Mutations in an antibody Fv against the porcine circovirus 1 Rep endonuclease domain

The target was the endonuclease domain of the replication-associated protein (Rep) of porcine circovirus 1, which nicks viral DNA to begin rolling-circle replication. Its site comprised a largely helical hydrophobic patch flanked by lysines.

Target sequence: PQPHKRWVFTLNNPSEEEKNKIRELPISLFDYFVCGEEGLEEGRTPHLQGFANFAKKQTFNKVKWYFGARCHIEKAKGTDQQNKEYCSKEGHILIECGAP

Starting Fv: VH: EVQLVQSGAEVKKPGSSVKVSCKASGYISDDAIYSWVRQAPGQGLEWMGEIYVVDGETYYAQKFQGRVTITADESTSTAYMELSSLRSEDTAVYYCARQDFGEYPGIYWGQGTLVTVSS VL: NFMLTQPHSVSESPGKTVTISCTRSSGSIRDHFVQWYQQRPGSAPTTVIYRISDRQSGVPDRFSGSIDSSSNSASLTISGLKTEDEADYYCQSYDYSLHYSVFGGGTKLTVL

Predicted structure:
Amino acid sequence: PQPHKRWVFTLNNPSEEEKNKIRELPISLFDYFVCGEEGLEEGRTPHLQGFANFAKKQTFNKVKWYFGARCHIEKAKGTDQQNKEYCSKEGHILIECGAP
Amino acid sequence: EVQLVQSGAEVKKPGSSVKVSCKASGYISDDAIYSWVRQAPGQGLEWMGEIYVVDGETYYAQKFQGRVTITADESTSTAYMELSSLRSEDTAVYYCARQDFGEYPGIYWGQGTLVTVSS
Amino acid sequence: NFMLTQPHSVSESPGKTVTISCTRSSGSIRDHFVQWYQQRPGSAPTTVIYRISDRQSGVPDRFSGSIDSSSNSASLTISGLKTEDEADYYCQSYDYSLHYSVFGGGTKLTVL
């Protein structure tokens, strides 16, 4: 229940609708936001890997509401820059806004 | 699954205050926003302000800044809106709305409370 | 501060499709989430769409919402119109970060 400012999420086997919901998030919600697509190579499970530094602290339920009920979310560790590097490591960026 | 029940209609004199209540029931979480919206006769919807249940922070439309106070009592799942220095143009139906982020997400509306300001 | 402009009224026949527009005067329609509310005469509003395109529980899938950045507008589309859809419809733009909300002026939908 305690609000937290910085979160990471993953979403396995995202549908096009689920990806569009992420793309549609208002940019004003974030100081920094990045979401990469990973696992696109044959034989791997496609998934989204995301990091959000929200403009204001958010509760667990609200973060789930933003990213989708199927997302796995955790409080972020590491710096915004470290998370940027992690979420963009496979080079396929679904969306990125703000500055780390 | 979420229901909002508001207090009954009120008739007020100019210069007085009114306090409208909005009680939430059903499956509700501590993680919600209560908003207050009014509608003058024959007019559209006008946002007045809101309160975040989790930390009690309030935000008001500039038009009502200084005249409106929004509060919430978590123990009774009730939000309140008080509008002071009433004028005839404050005659309207006052609605509460609750944005819930828990198991039943969405925006839920109360039935409305008619406030009539007349001398 | 910005305004949301809706047509004053629209009409269409049962079974057909109608689109109600909601145009933002300044800034980007992408800056905030957009909600759509239905209000029948004498009744409180009810939520049709929140978060641009999410249907409130119980709302049929013939109601859909979208945004178009090029026209800086949001749209509510109702297919398979029924006489019970006759109501006033309001768009709302709400900034969950800055905590500011604006309603459109409302659109009266007539089903003839």

Binder residues are marked HC (heavy chain) or LC (light chain), and unmarked residues belong to the target. Numbering is sequential along each chain. All structures and binding changes were computed predictions rather than measurements.

In the starting complex, the first lead, HC Phe101, LC Phe33 and LC Tyr96 covered the patch formed by Leu25, Pro26, Leu29, Trp65 and Tyr66. Around it, HC Asp31 hydrogen-bonded to Thr59, HC Glu57 paired with Lys56, and LC Asp54 paired with Lys21.

1. Applied to this binder, HC D31Y + HC E57D was predicted to be highly detrimental to binding. No reliable complex emerged. A bulky ring may have disrupted the hydrogen bond to Thr59, or the shorter acid may have reached Lys56 less easily, but this candidate could not separate the two.

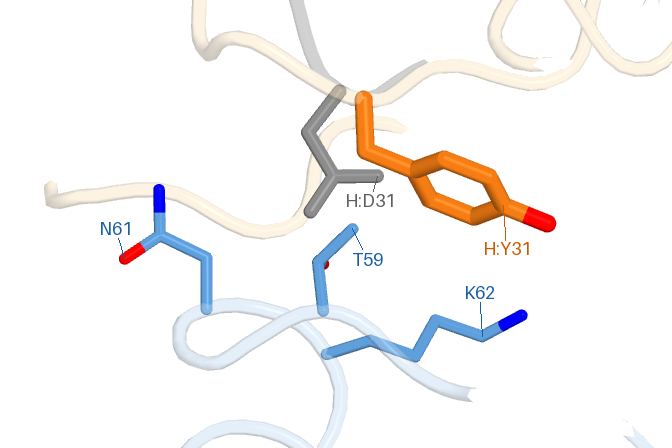
HC D31Y beside Thr59, Asn61 and Lys62, with the old side chain gray, the new one orange and target residues blue. Only one of the repeated predictions is pictured each time, with dashes for its possible hydrogen bonds; the discussion ignores those that don't recur across predictions.

2. The LC D31N mutation spared predicted affinity, and the current lead was kept. The asparagine retained the backbone hydrogen bond to Ser28 and also rested against Ile27, suggesting that a negative charge was unnecessary at this CDR-L1 position.

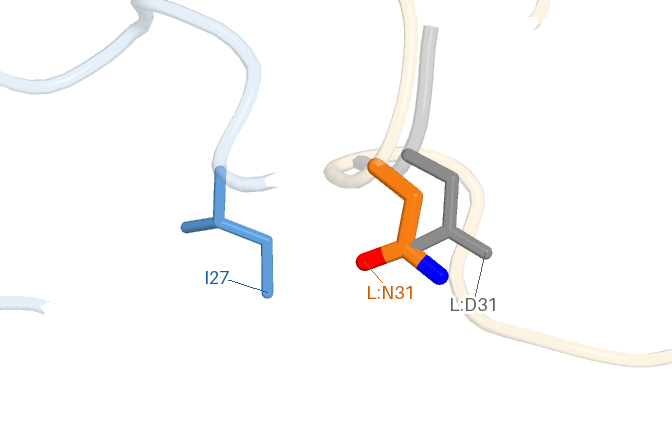
LC D31N beside Ile27.

3. For HC D31S + LC Y96F, the model expected binding to fall steeply. The mutations shortened the side chain that had engaged Thr59 and removed the hydroxyl from the ring lying on Leu29. The binder could not be placed with confidence, leaving the new contacts unknown.

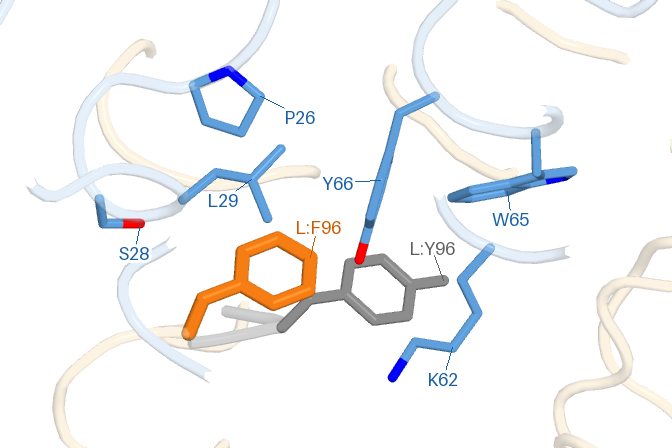
LC Y96F with Pro26, Leu29, Trp65 and Tyr66.

4. When HC D31S + LC F33L was put into the binder, predicted affinity fell sharply. LC Phe33 had touched Leu25, Pro26, Leu29, Trp65 and Tyr66, a surface that leucine might cover poorly. However, there was no dependable structure, and losing HC Asp31, as in candidates 1 and 3, might have sufficed.

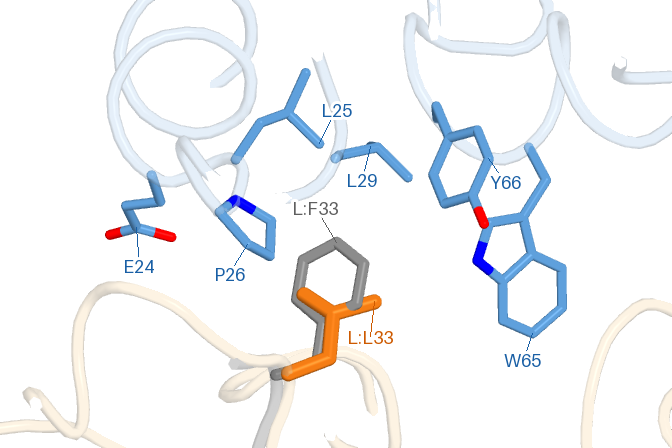
LC F33L among Leu25, Pro26, Leu29, Trp65 and Tyr66.

5. HC F101N + LC R30M was predicted to be severely detrimental to binding. It removed both the CDR-H3 ring lying against Lys62 and Trp65 and the arginine that hydrogen-bonded to the backbone of Arg23, Glu24 and Leu25. Either loss could have mattered, and the resulting pose was too uncertain to interpret.

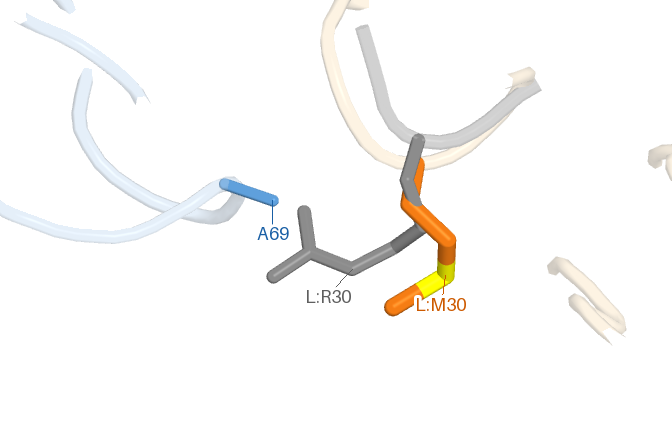
LC R30M near Ala69, with the old binder superimposed on the new pose.

6. The LC D31N + LC Y96F mutations left modelled affinity about the same and were not adopted. LC Asn31 behaved as before, while LC Phe96 lay against Pro26 and Leu29. The hydroxyl thus appeared dispensable, pointing to HC D31S as the likelier liability in candidate 3.

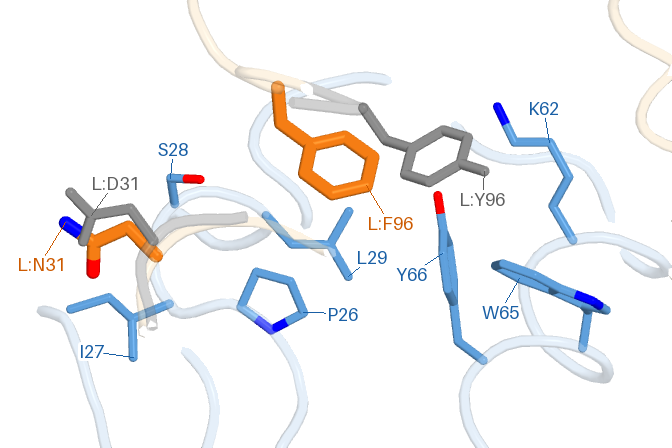
LC D31N + LC Y96F with Pro26, Ile27, Ser28 and Leu29.

7. For LC D31N + LC I52R, binding was expected to rise slightly, and this candidate became the current lead. LC Ile52 in CDR-L2 had only grazed Glu24, whereas the longer arginine hydrogen-bonded to its backbone and contacted Pro26. LC D31N again met Ile27 and Ser28 but had been neutral alone, so the arginine probably supplied the small gain.

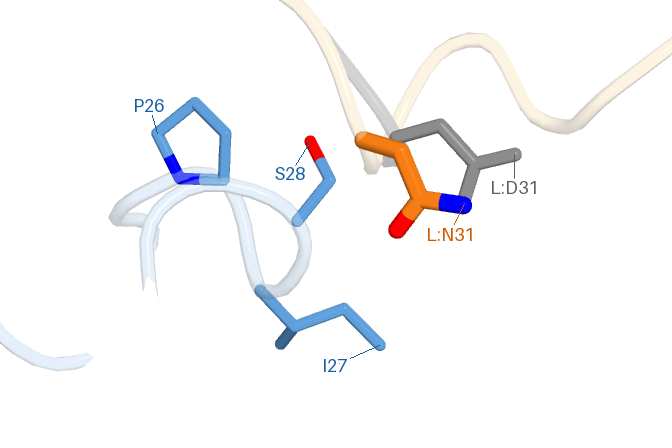
LC D31N beside Pro26, Ile27 and Ser28.

8. With LC R30V + LC Y50N in the binder, predicted affinity held, and the current lead stood. Valine gave up the arginine's hydrogen bonds to the Arg23 and Leu25 backbone, and the framework asparagine scarcely reached Trp65, where the tyrosine had rested. Neither original contact seemed essential in this background, which cast suspicion on HC F101N in candidate 5.

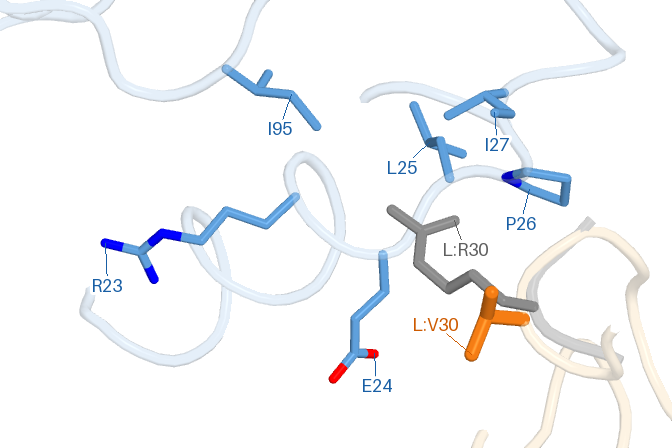
LC R30V beside the stretch from Arg23 to Ile27.

9. Applied to the current lead, HC Y52D was predicted to be strongly beneficial for binding and was carried forward. The CDR-H2 tyrosine had only brushed Lys56 and Lys62, but aspartate formed salt bridges with both. HC Asp31 also paired with Lys62 and HC Asp55 with Lys56, although LC Asn31 lost its bond to Ser28. An acidic cluster facing these lysines plausibly explained the gain.

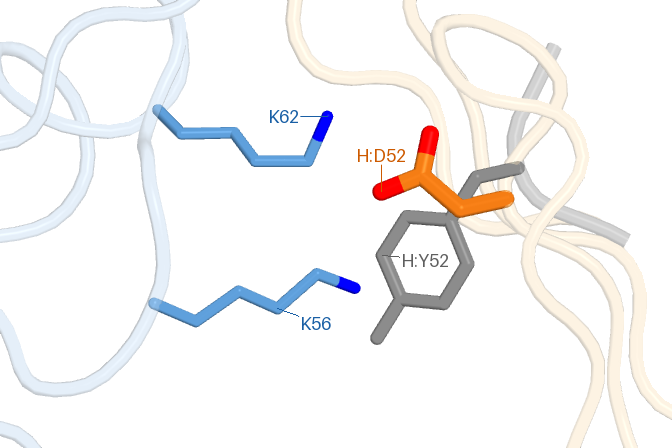
HC Y52D with Lys56 and Lys62.

10. The LC S97Q mutation spared computed affinity and was not retained. Glutamine in CDR-L3 settled against Ser28, which serine had hardly touched. Gains nearby, including the restored LC Asn31 bond to Ser28, may have been offset by losses such as the salt bridge from HC Asp55 to Lys56.

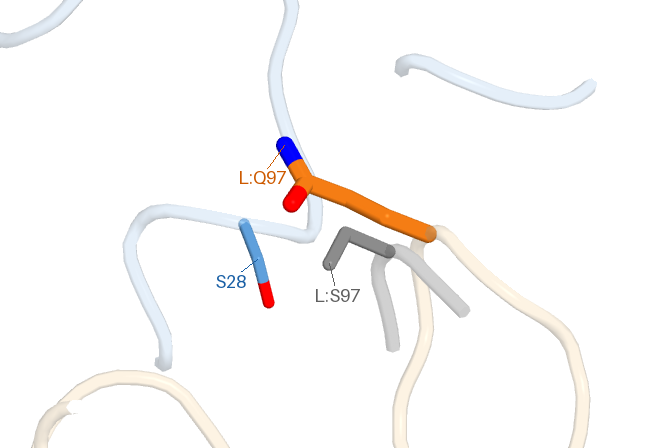
LC S97Q beside Ser28.

11. For HC Q99M + LC H32G, the model expected binding to rise, and both mutations entered the current lead. Methionine in CDR-H3 packed against Trp65, which glutamine had only skimmed, consistent with a flexible nonpolar chain suiting an indole ring. Glycine removed a histidine in marginal contact with Pro26 and Ser28. Elsewhere, LC Ser97 gained a backbone hydrogen bond to Ser28, while HC Asp52 lost its bridge to Lys56. Neither mutation could be credited alone.

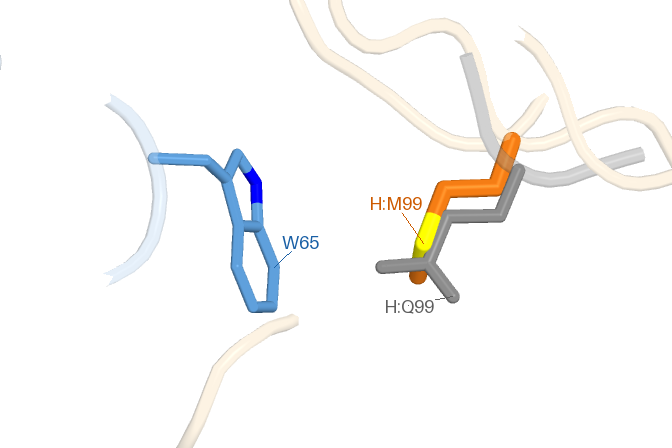
HC Q99M beside Trp65.

12. When HC I28T + LC G32S was introduced, predicted affinity fell, and the pair was dropped. The direct contacts did not explain this: HC position 28 had no steady partner either way, and LC Ser32, like glycine, merely grazed Pro26. Hydrogen bonds lost from HC Asp31 to Asn61 and from LC Arg30 to Arg23 suggested an indirect effect on loop shape.

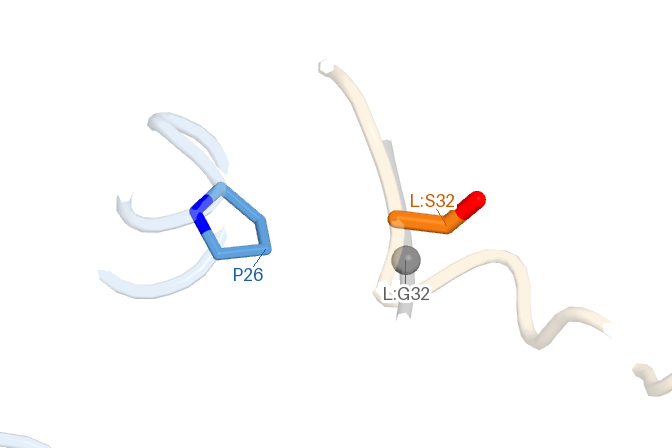
LC G32S beside Pro26.

13. HC V54G was predicted to be detrimental to binding and was set aside. The CDR-H2 valine had nestled against Pro1, Pro3 and Thr59, whereas glycine barely reached the latter two. Salt bridges from HC Asp31 to Lys62 and HC Glu57 to Lys56 also disappeared, although HC Asp52 regained Lys56. A side chain here probably both filled space and steadied the loop.

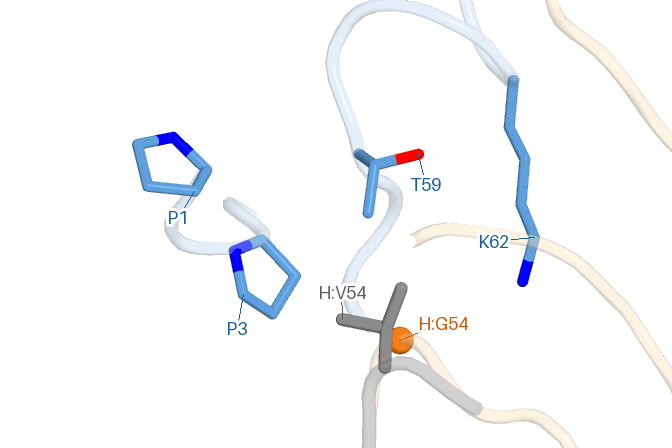
HC V54G with Pro1, Pro3, Thr59 and Lys62.

14. The HC E57D + LC R52N mutations preserved predicted affinity without displacing the current lead. The shorter acid still paired with Lys56, implicating HC D31Y in candidate 1. LC Asn52 lost the hydrogen bond to the Glu24 backbone, a modest contribution perhaps replaced by new bonds from CDR-L1 to Leu25, Ile27 and Ser28.

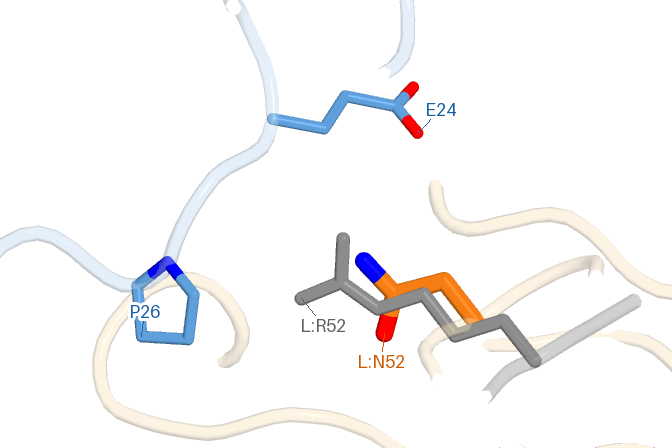
LC R52N beside Glu24 and Pro26.

15. For LC S97H, binding was expected to hold, and the current lead remained. Histidine lost the backbone hydrogen bond to Ser28, while LC Arg30 gained a salt bridge with Glu24. Together with the glutamine result, this suggested a tolerant position.

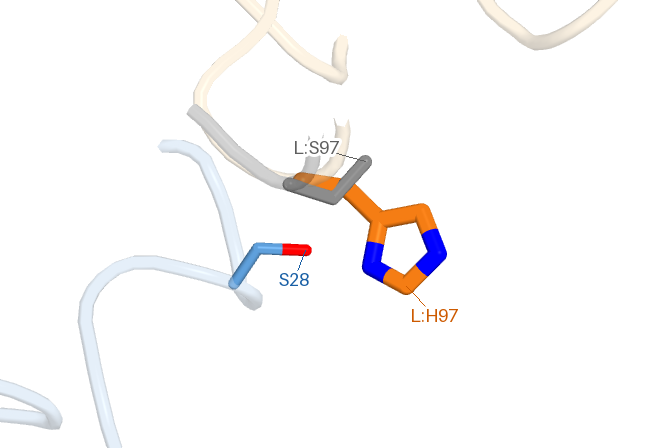
LC S97H beside Ser28.

16. When HC V54Q + HC F101H was put into the binder, modelled affinity held, and the pair was not adopted. Glutamine kept contact with Pro3 and hydrogen-bonded to Lys62 and the Lys57 backbone. Histidine lay against Asn61, Lys62 and Trp65 as phenylalanine had, suggesting that a flat ring mattered more there than strict hydrophobicity.

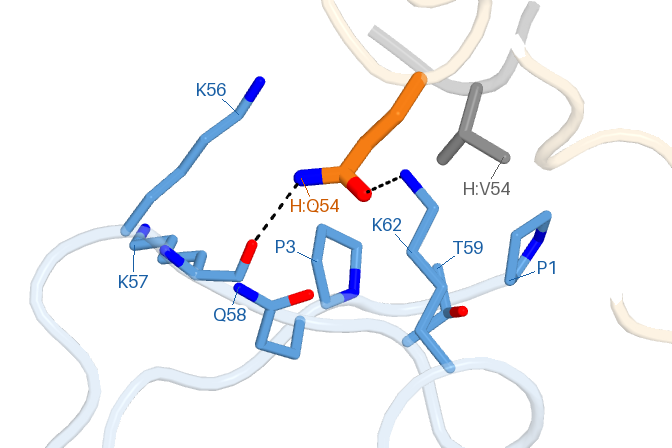
HC V54Q with Pro3, Lys57, Thr59 and Lys62.

The best design overall was candidate 11, which carried HC Y52D + HC Q99M + LC D31N + LC H32G + LC I52R. It was predicted to bind far better than the starting Fv, through a confidently modelled interface.

Final Fv: VH: EVQLVQSGAEVKKPGSSVKVSCKASGYISDDAIYSWVRQAPGQGLEWMGEIDVVDGETYYAQKFQGRVTITADESTSTAYMELSSLRSEDTAVYYCARMDFGEYPGIYWGQGTLVTVSS VL: NFMLTQPHSVSESPGKTVTISCTRSSGSIRNGFVQWYQQRPGSAPTTVIYRRSDRQSGVPDRFSGSIDSSSNSASLTISGLKTEDEADYYCQSYDYSLHYSVFGGGTKLTVL

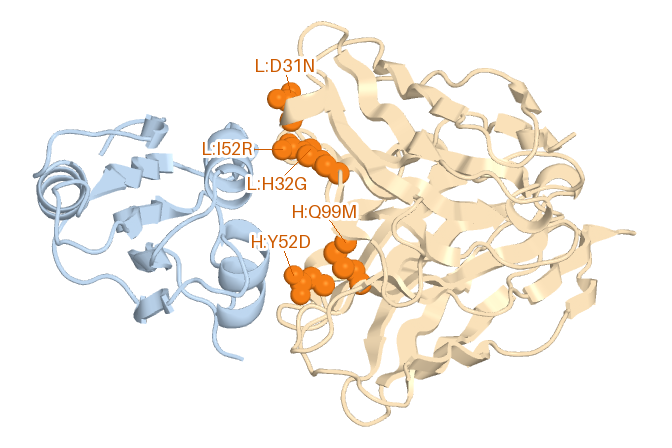
The whole final complex, with the target pale blue, the binder pale orange and side chains differing from the start as orange spheres.

Above all, the predictions favored acidic side chains facing Lys56 and Lys62. HC Asp52 gave the largest gain and, in the final design, shared Lys62 with HC Asp31, while HC Asp55 and HC Glu57 met Lys56. They also favored aromatic or nonpolar cover for the hydrophobic patch: rings at HC 101, LC 33 and LC 96, and methionine at HC 99, whose benefit was seen only alongside glycine at LC 32. HC 54 was best served by a side chain reaching Pro3, whether valine or glutamine. In CDR-L2, LC Arg52 offered a small, replaceable advantage, while the contacts of LC Arg51 with the Trp65 and Tyr66 backbone and of LC Asp54 with Lys21 persisted untested.

The predictions argued against glycine at HC 54 and against replacing HC Asp31, which accompanied a large loss each time, though always with a second mutation. LC F33L, HC F101N + LC R30M and HC I28T + LC G32S also warranted caution, without any individual effect being isolated. LC positions 31 and 97 tolerated the substitutions tried but offered little predicted gain.